Mutating a minibinder against a DUF2750 protein

The target is a DUF2750 domain-containing protein from the Alteromonas/Salinimonas group.

Target sequence: MFPETVTPSLSEAVLLQAAKLTPEERLELFLQYVGKANALWTLAGESGFIMLEPEDESSEDNIGALLPIWPHQDLIGLWSRAQETGASPTSIDLEDFINTWLPGLATNDVALVVCPVGEDQTGMVLSANELLQSLTEEAR

Starting binder, 72 residues: NKRYGENLTKKEAEELKEELKKEFIEKFKKEEDPNKEGLLVIILKYKDENGKERKLLYAFYYKNGKESSAYV

The predicted pose of the binder on its target:
Amino acid sequence: MFPETVTPSLSEAVLLQAAKLTPEERLELFLQYVGKANALWTLAGESGFIMLEPEDESSEDNIGALLPIWPHQDLIGLWSRAQETGASPTSIDLEDFINTWLPGLATNDVALVVCPVGEDQTGMVLSANELLQSLTEEAR
Amino acid sequence: NKRYGENLTKKEAEELKEELKKEFIEKFKKEEDPNKEGLLVIILKYKDENGKERKLLYAFYYKNGKESSAYV
């Protein structure tokens, strides 16, 4: 049901279906769609790109922050916390993400939360190296 | 950058963030490569007015020769 081609806007029916996907399904959607779009989305405000504090720092592998990312800007509106930020949807070229962002995020212990929806951090959390590996395997 | 340690106030953390951002930008100017790009990630701990530990979380993306900015 999610568009097979890059689409500037998503219908309400597509958004509703995306909101019902599991975190694992949203990760798979992310990997397939960004490979076609050659871009992904996040949130940027006055102080730069929005990052989240991890909810449990006691047991995680030195994760200092989380960067939320989405395959399409219209999906950001499904995340209830998006409006709290005062930030705007901002695209990142996939090439820049792979070559610059992910290595830099890994060095700084920033993980990715993929396509969160709803009220909390309800997406898959991957280390930057894990996501980099997944993206390069998808692009094969 | 360990100059300010863990006992920063919010104001001191913001000042350090701006200093780090300035140093980051100056690094790219000195390298003289118009295709240089980079990501600055800032995670600074500070104590608020009630003594509670908080974090300042900031990322800045620089891409010389093309418009690639982290601000609105």

The site on the target combines a long loop, Gly45 to Pro54, with nearby Gly64 and Ala65 and a helical face bearing Asp96, Thr100, Trp101, Gly104, Leu105 and Asn108. The binder meets it mainly with two strands, the second of which hydrogen bonds backbone to backbone with target Phe49. All structures and binding effects here are computed predictions, not experimental findings.

1. Y58N changes a second-strand tyrosine of the binder that rests against target Ser47 and Gly48. Our model suggests that the mutation enhances recognition of the target. Asn58 stays against Ser47 and hydrogen bonds to its backbone, so a short amide may suit this loop better than a bulky ring. The variant becomes the running best.

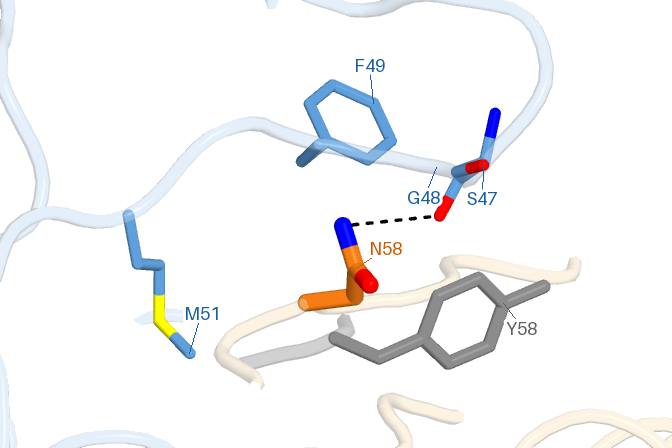
Y58N beside target Ser47, Gly48 and Phe49, with the old side chain gray, the new one orange and target residues blue. Only one of the repeated predictions is pictured each time, with dashes for its possible hydrogen bonds; the text goes by what most predictions agree on, which may be fewer bonds.

2. I42L and K55S are tried together. First-strand Ile42 only grazes target Met51, while second-strand Lys55 lies along target Glu53 and hydrogen bonds with it and with the Gly64 backbone. Adding the pair is predicted to make binding weaker. Leu42 is as peripheral as before, but Ser55 loses the hydrogen bonds and hardly reaches Glu53, making the shortened side chain the likelier cause. Neither mutation is kept.

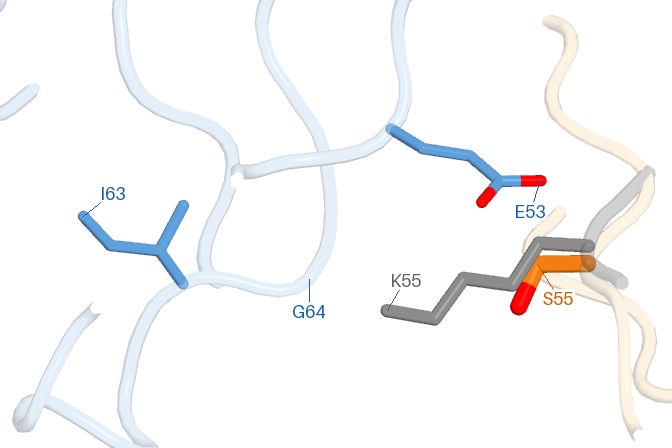
K55S with target Glu53, Ile63 and Gly64.

3. Y61F removes the hydroxyl from a second-strand tyrosine that sits against target Asp96, Thr100 and Trp101 and hydrogen bonds to Asp96. After this mutation, the modelled binder likely binds as before. Phe61 keeps the packing without the hydrogen bond, and binder Tyr71 picks up target Glu46. The hydroxyl appears dispensable, though the running best retains it.

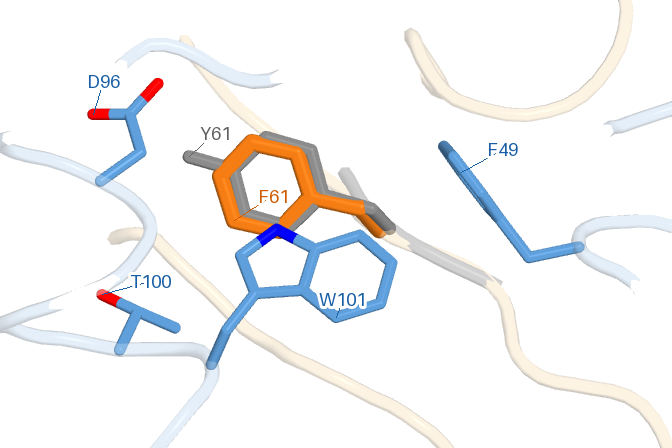
Y61F among target Phe49, Asp96, Thr100 and Trp101.

4. K17Q replaces a first-helix lysine that hydrogen bonds to target Ser47, and S68L replaces a loop serine that brushes target Asp96. The pair is computed to be neutral for binding. Gln17 has no lasting contact, Leu68 only skims target Phe49, and binder Asn58 loses its bond to the Ser47 backbone. Bonds to Ser47 thus seem expendable here and may not fully explain trial 1. The running best stands.

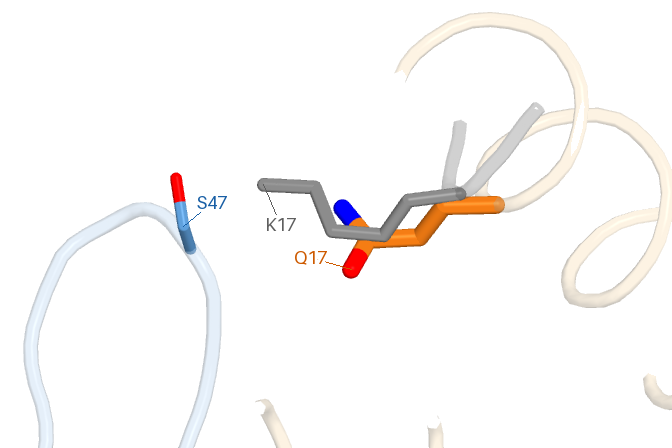
K17Q next to target Ser47.

5. N1S and E37K both fall in binder loops. Asn1 makes no stable contact, whereas Glu37 touches and hydrogen bonds to target Thr100, close to the likewise negative Asp96. With these mutations, the predicted complex seems more tightly bound. Lys37 forms a salt bridge with Asp96, and Ser1 remains uninvolved. Elsewhere, binder Lys63 gains a salt bridge to target Asp93, and binder Lys17 loses its bond to Ser47. Turning repulsion into attraction is a plausible reason, although E37K is not tested alone. Both mutations are carried forward.

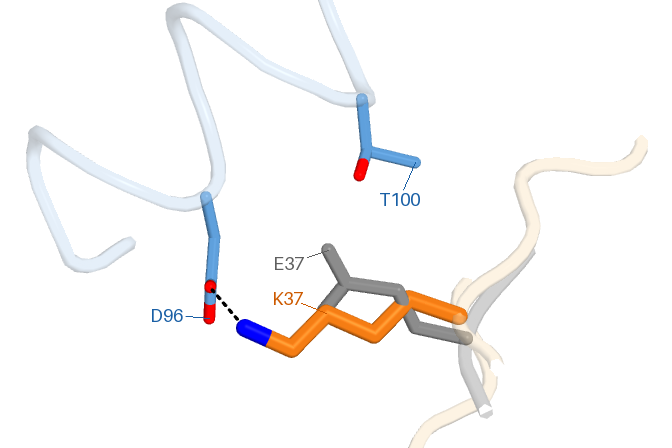
E37K with target Asp96 and Thr100.

6. K2V, at a loop position off the interface, is paired with Y61F. Tyr61 now touches target Phe49 as well as Asp96, Thr100 and Trp101. Should the pair be adopted, the target is expected to be held equally tightly. Phe61 gives up the Asp96 hydrogen bond and the Phe49 contact but stays on the helix, again suggesting that the ring matters more than the hydroxyl. The running best is unchanged.

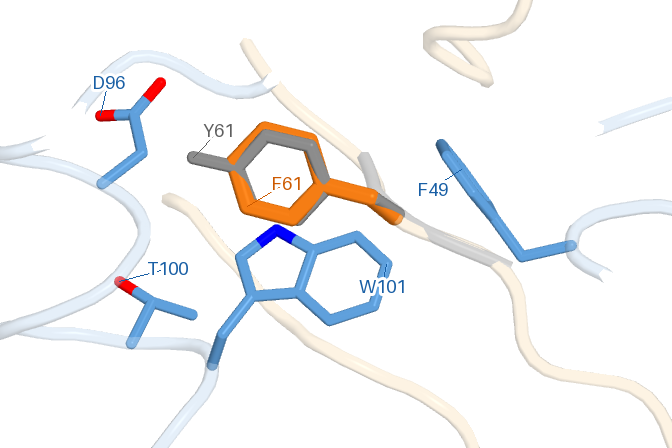
Y61F and target Phe49, Asp96, Thr100 and Trp101.

7. R3Y alters another loop residue without a stable contact, and Y61V puts a small branched side chain in place of the same tyrosine. Our model suggests that the pair hinders recognition of the target. Tyr3 finds no partner. Val61 reaches target Phe49 and Trp101 but no longer Asp96 or Thr100, and binder Lys63 loses its bridge to Asp93. Valine is probably too short to cover the helical face. Both mutations are dropped.

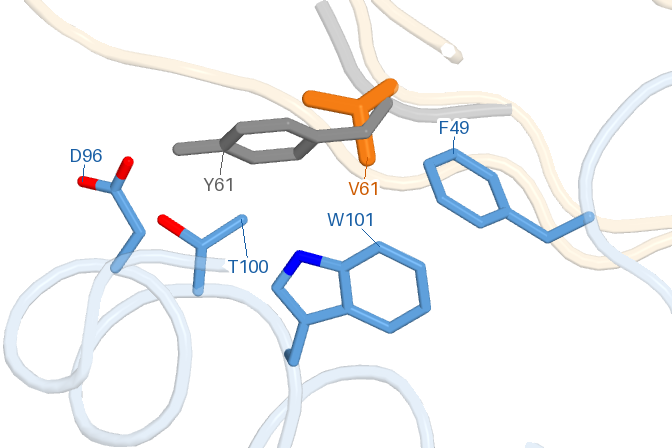
Y61V among target Phe49, Asp96, Thr100 and Trp101.

8. I43V trims a first-strand isoleucine lying against target Gly64 and Ala65, while Y61K exchanges the ring beside target Phe49 and Trp101 for a charged chain. Adding both should, by prediction, make binding far weaker. No reliable bound arrangement emerges, so there are no new contacts to read. Burying a charge among aromatic residues could be costly, but I43V may also contribute. The variant is discarded.

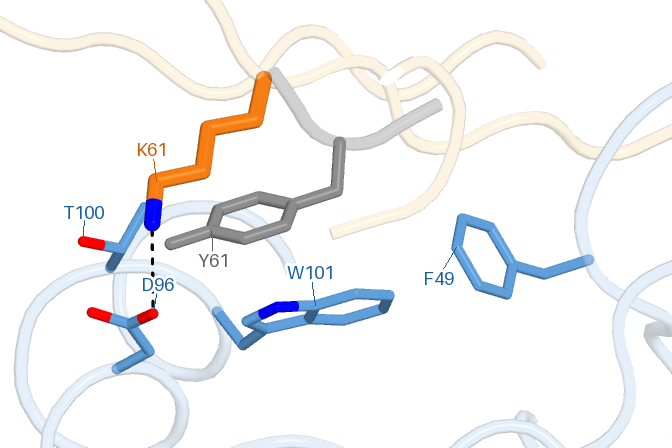
Y61K with target Phe49, Asp96, Thr100 and Trp101.

9. K55R changes the lysine that contacts target Glu53 and the Gly64 backbone, and K63I removes a loop lysine salt-bridged to target Asp93 and Asp96. After these mutations, the binder is predicted to bind much as before. Arg55 keeps those partners, adds a backbone hydrogen bond with Glu53 and reaches target Pro54, while Ile63 leaves the interface. Either the lost bridges are worth little or arginine offsets them. Neither mutation is retained.

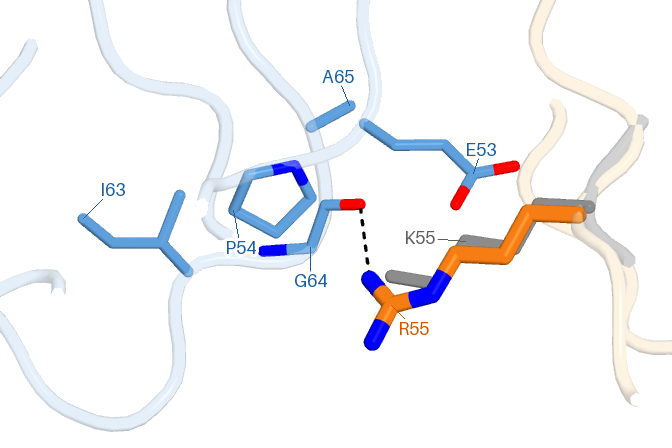
K55R beside target Glu53, Pro54 and Gly64.

10. K21R, Y61F, S68Q and Y71S come together. First-helix Lys21 and loop residue Tyr71 have no persistent contacts, Ser68 grazes target Phe49, and Tyr61 spans Phe49 and the target helix. The set is computed to be favorable for binding. Arg21 hydrogen bonds to the backbone of target Glu46, and binder Ala70 settles against target Ala44. Phe61 keeps its helix packing, Gln68 stays marginal and Ser71 stays clear. Since Y61F was neutral earlier, the new contacts around Ala44 and Glu46 may account for the gain, but no single mutation can be credited. All four enter the running best.

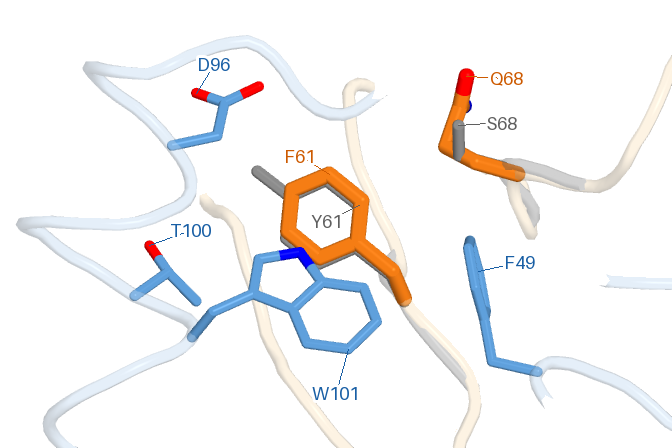
Y61F and S68Q with target Phe49, Asp96, Thr100 and Trp101.

11. K17R and K55R both preserve positive charge. Lys17 now just brushes target Ser47, and Lys55 contacts target Glu53 and Gly64. With the arginines, the modelled complex seems just as tightly bound. Arg17 remains peripheral, Arg55 adds a backbone hydrogen bond with Glu53, and binder Lys63 leans on target Asp96. Lysine apparently serves as well at both positions, and the running best keeps it.

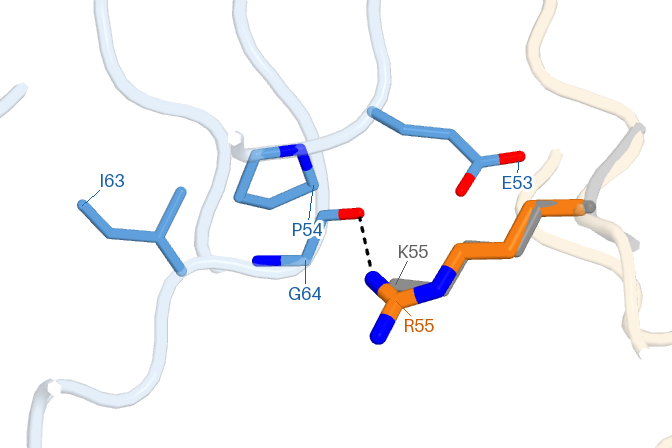
K55R near target Glu53, Pro54, Ile63 and Gly64.

12. K37H, L39W, A59W and F60H all alter interface residues. Lys37 bridges to target Asp96, and first-strand Leu39 nestles against target Trp101, Gly104 and Leu105. On the second strand, Ala59 pairs with the backbone of target Phe49, and Phe60 covers target Ser47 and Gly48. Should the set be adopted, the target is expected to be held far more weakly. The binder cannot be placed with confidence. Tryptophans may crowd the close-fitting strands, and the histidines may forfeit charge and packing, but these effects cannot be separated. None is kept.

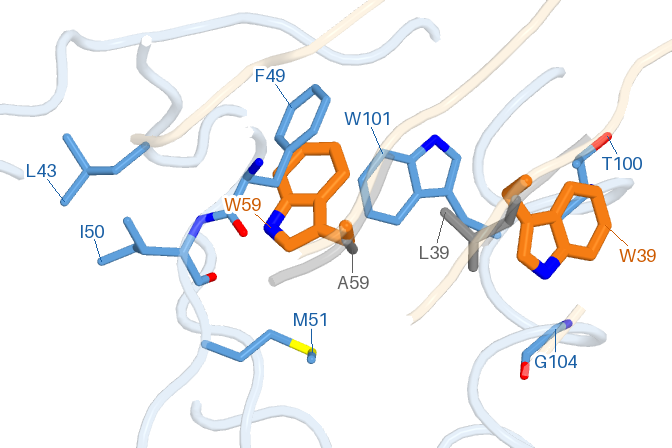
A59W and L39W, laid onto the earlier design's pose, near target Phe49, Met51, Trp101 and Gly104.

13. L57P replaces a second-strand leucine touching target Met51, Leu52, Glu53 and Ala65, and F61Y returns the hydroxyl to the ring on the target helix. Our model suggests that the pair does not affect recognition of the target. Pro57 keeps only Met51 and Ala65, while Tyr61 regains the Asp96 hydrogen bond and trades Thr100 for Phe49. Binder Arg54 now bridges to Glu53, binder Ala59 takes over from Val41 against Met51, and binder Lys63 rests on Asp96. Gains and losses may cancel. The running best stands.

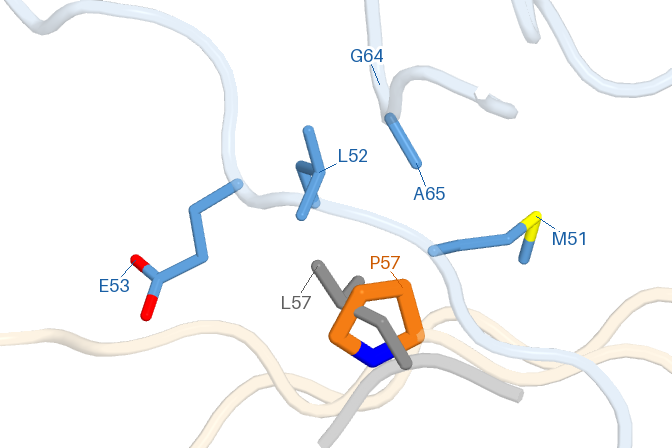
L57P with target Met51, Leu52, Glu53 and Ala65.

14. L57P is tried alone, removing the same leucine from target Met51, Leu52, Glu53 and Ala65. Adding it is predicted to make binding no different. Pro57 again holds Met51 and Ala65, and the shifts at binder Val41, Arg54, Ala59 and Lys63 recur, which ties them to the proline. The new salt bridge perhaps compensates for lost packing. This variant is not adopted.

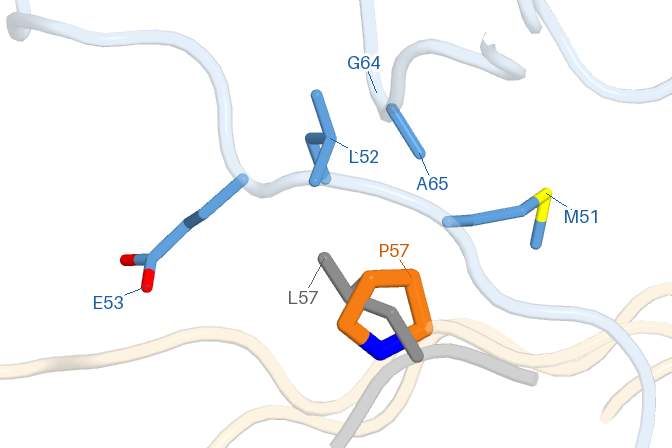
L57P beside target Met51, Leu52, Glu53, Gly64 and Ala65.

15. L57P is combined with S69G. Leu57 has the contacts just described, and loop residue Ser69 lightly touches target Gly45 and Thr90. After these mutations, the modelled binder likely binds tighter. Pro57 and the Arg54 bridge behave as in trial 14, binder Ala59 meets both target Met51 and Trp101, and Gly69 skims target Ala44, Phe49 and Thr90. Binder Val41 loses Met51, and Ala70 loses Ala44. As proline alone was neutral, S69G appears to make the difference, by itself or in concert with it. A more flexible loop may let the strand settle, though glycine's own faint contacts explain little. Both mutations are carried forward.

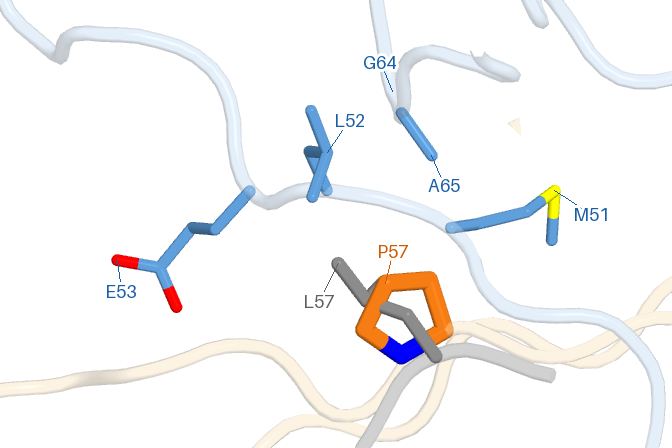
L57P among target Met51, Leu52, Glu53 and Ala65.

16. K55R is tried alone. In the running best, Lys55 lies against target Glu53 and makes a backbone hydrogen bond with it. The mutation is computed to be neutral for binding. Arg55 keeps that bond, shifts its packing to target Pro54 and hydrogen bonds to the backbones of target Ile63 and Gly64. These added bonds may merely replace bonds to water. Lysine stays.

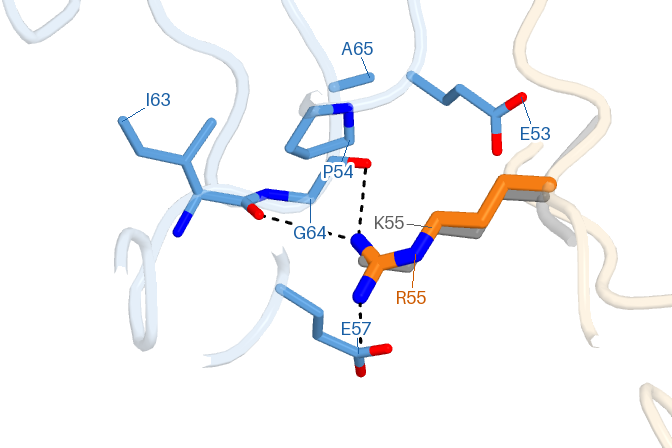
K55R with target Glu53, Pro54, Ile63 and Gly64.

The overall best is the design from trial 15, carrying N1S, K21R, E37K, L57P, Y58N, Y61F, S68Q, S69G and Y71S. It is predicted to bind far better than the starting design, with a confidently modelled interface.

Final sequence: SKRYGENLTKKEAEELKEELRKEFIEKFKKEEDPNKKGLLVIILKYKDENGKERKLPNAFFYKNGKEQGASV

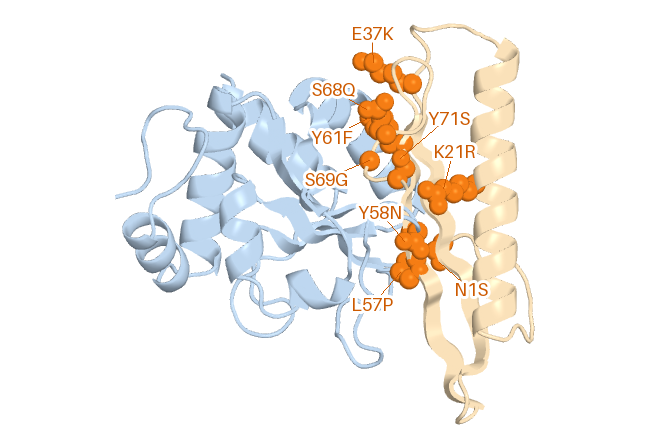
The whole final complex, with the target pale blue, the binder pale orange and side chains that differ from the start as orange spheres.

The predictions favor a binder whose second strand pairs with the backbone of target Phe49, surrounded by close-fitting nonpolar side chains. Binder Leu39 and Val41 lie on the target helix, Ile43 on Gly64 and Ala65, proline or leucine at 57 on Met51, a small Ala59 against Met51 and Trp101, and Phe60 on Ser47 and Gly48. Position 61 does best with an aromatic ring, either phenylalanine or tyrosine.

Around this core, the favored designs have a positive residue at 37 facing target Asp96, lysine or arginine at 55 by target Glu53, asparagine at 58 and arginine at 21 reaching the target loop's backbone, and glycine at 69 together with Pro57. Extra hydrogen bonds at the rim do not reliably improve predicted binding. The choices to avoid, each inferred from combined mutations, are an acid at 37, a short side chain at 55, valine or lysine at 61, and tryptophans at 39 and 59 along with histidines at 37 and 60.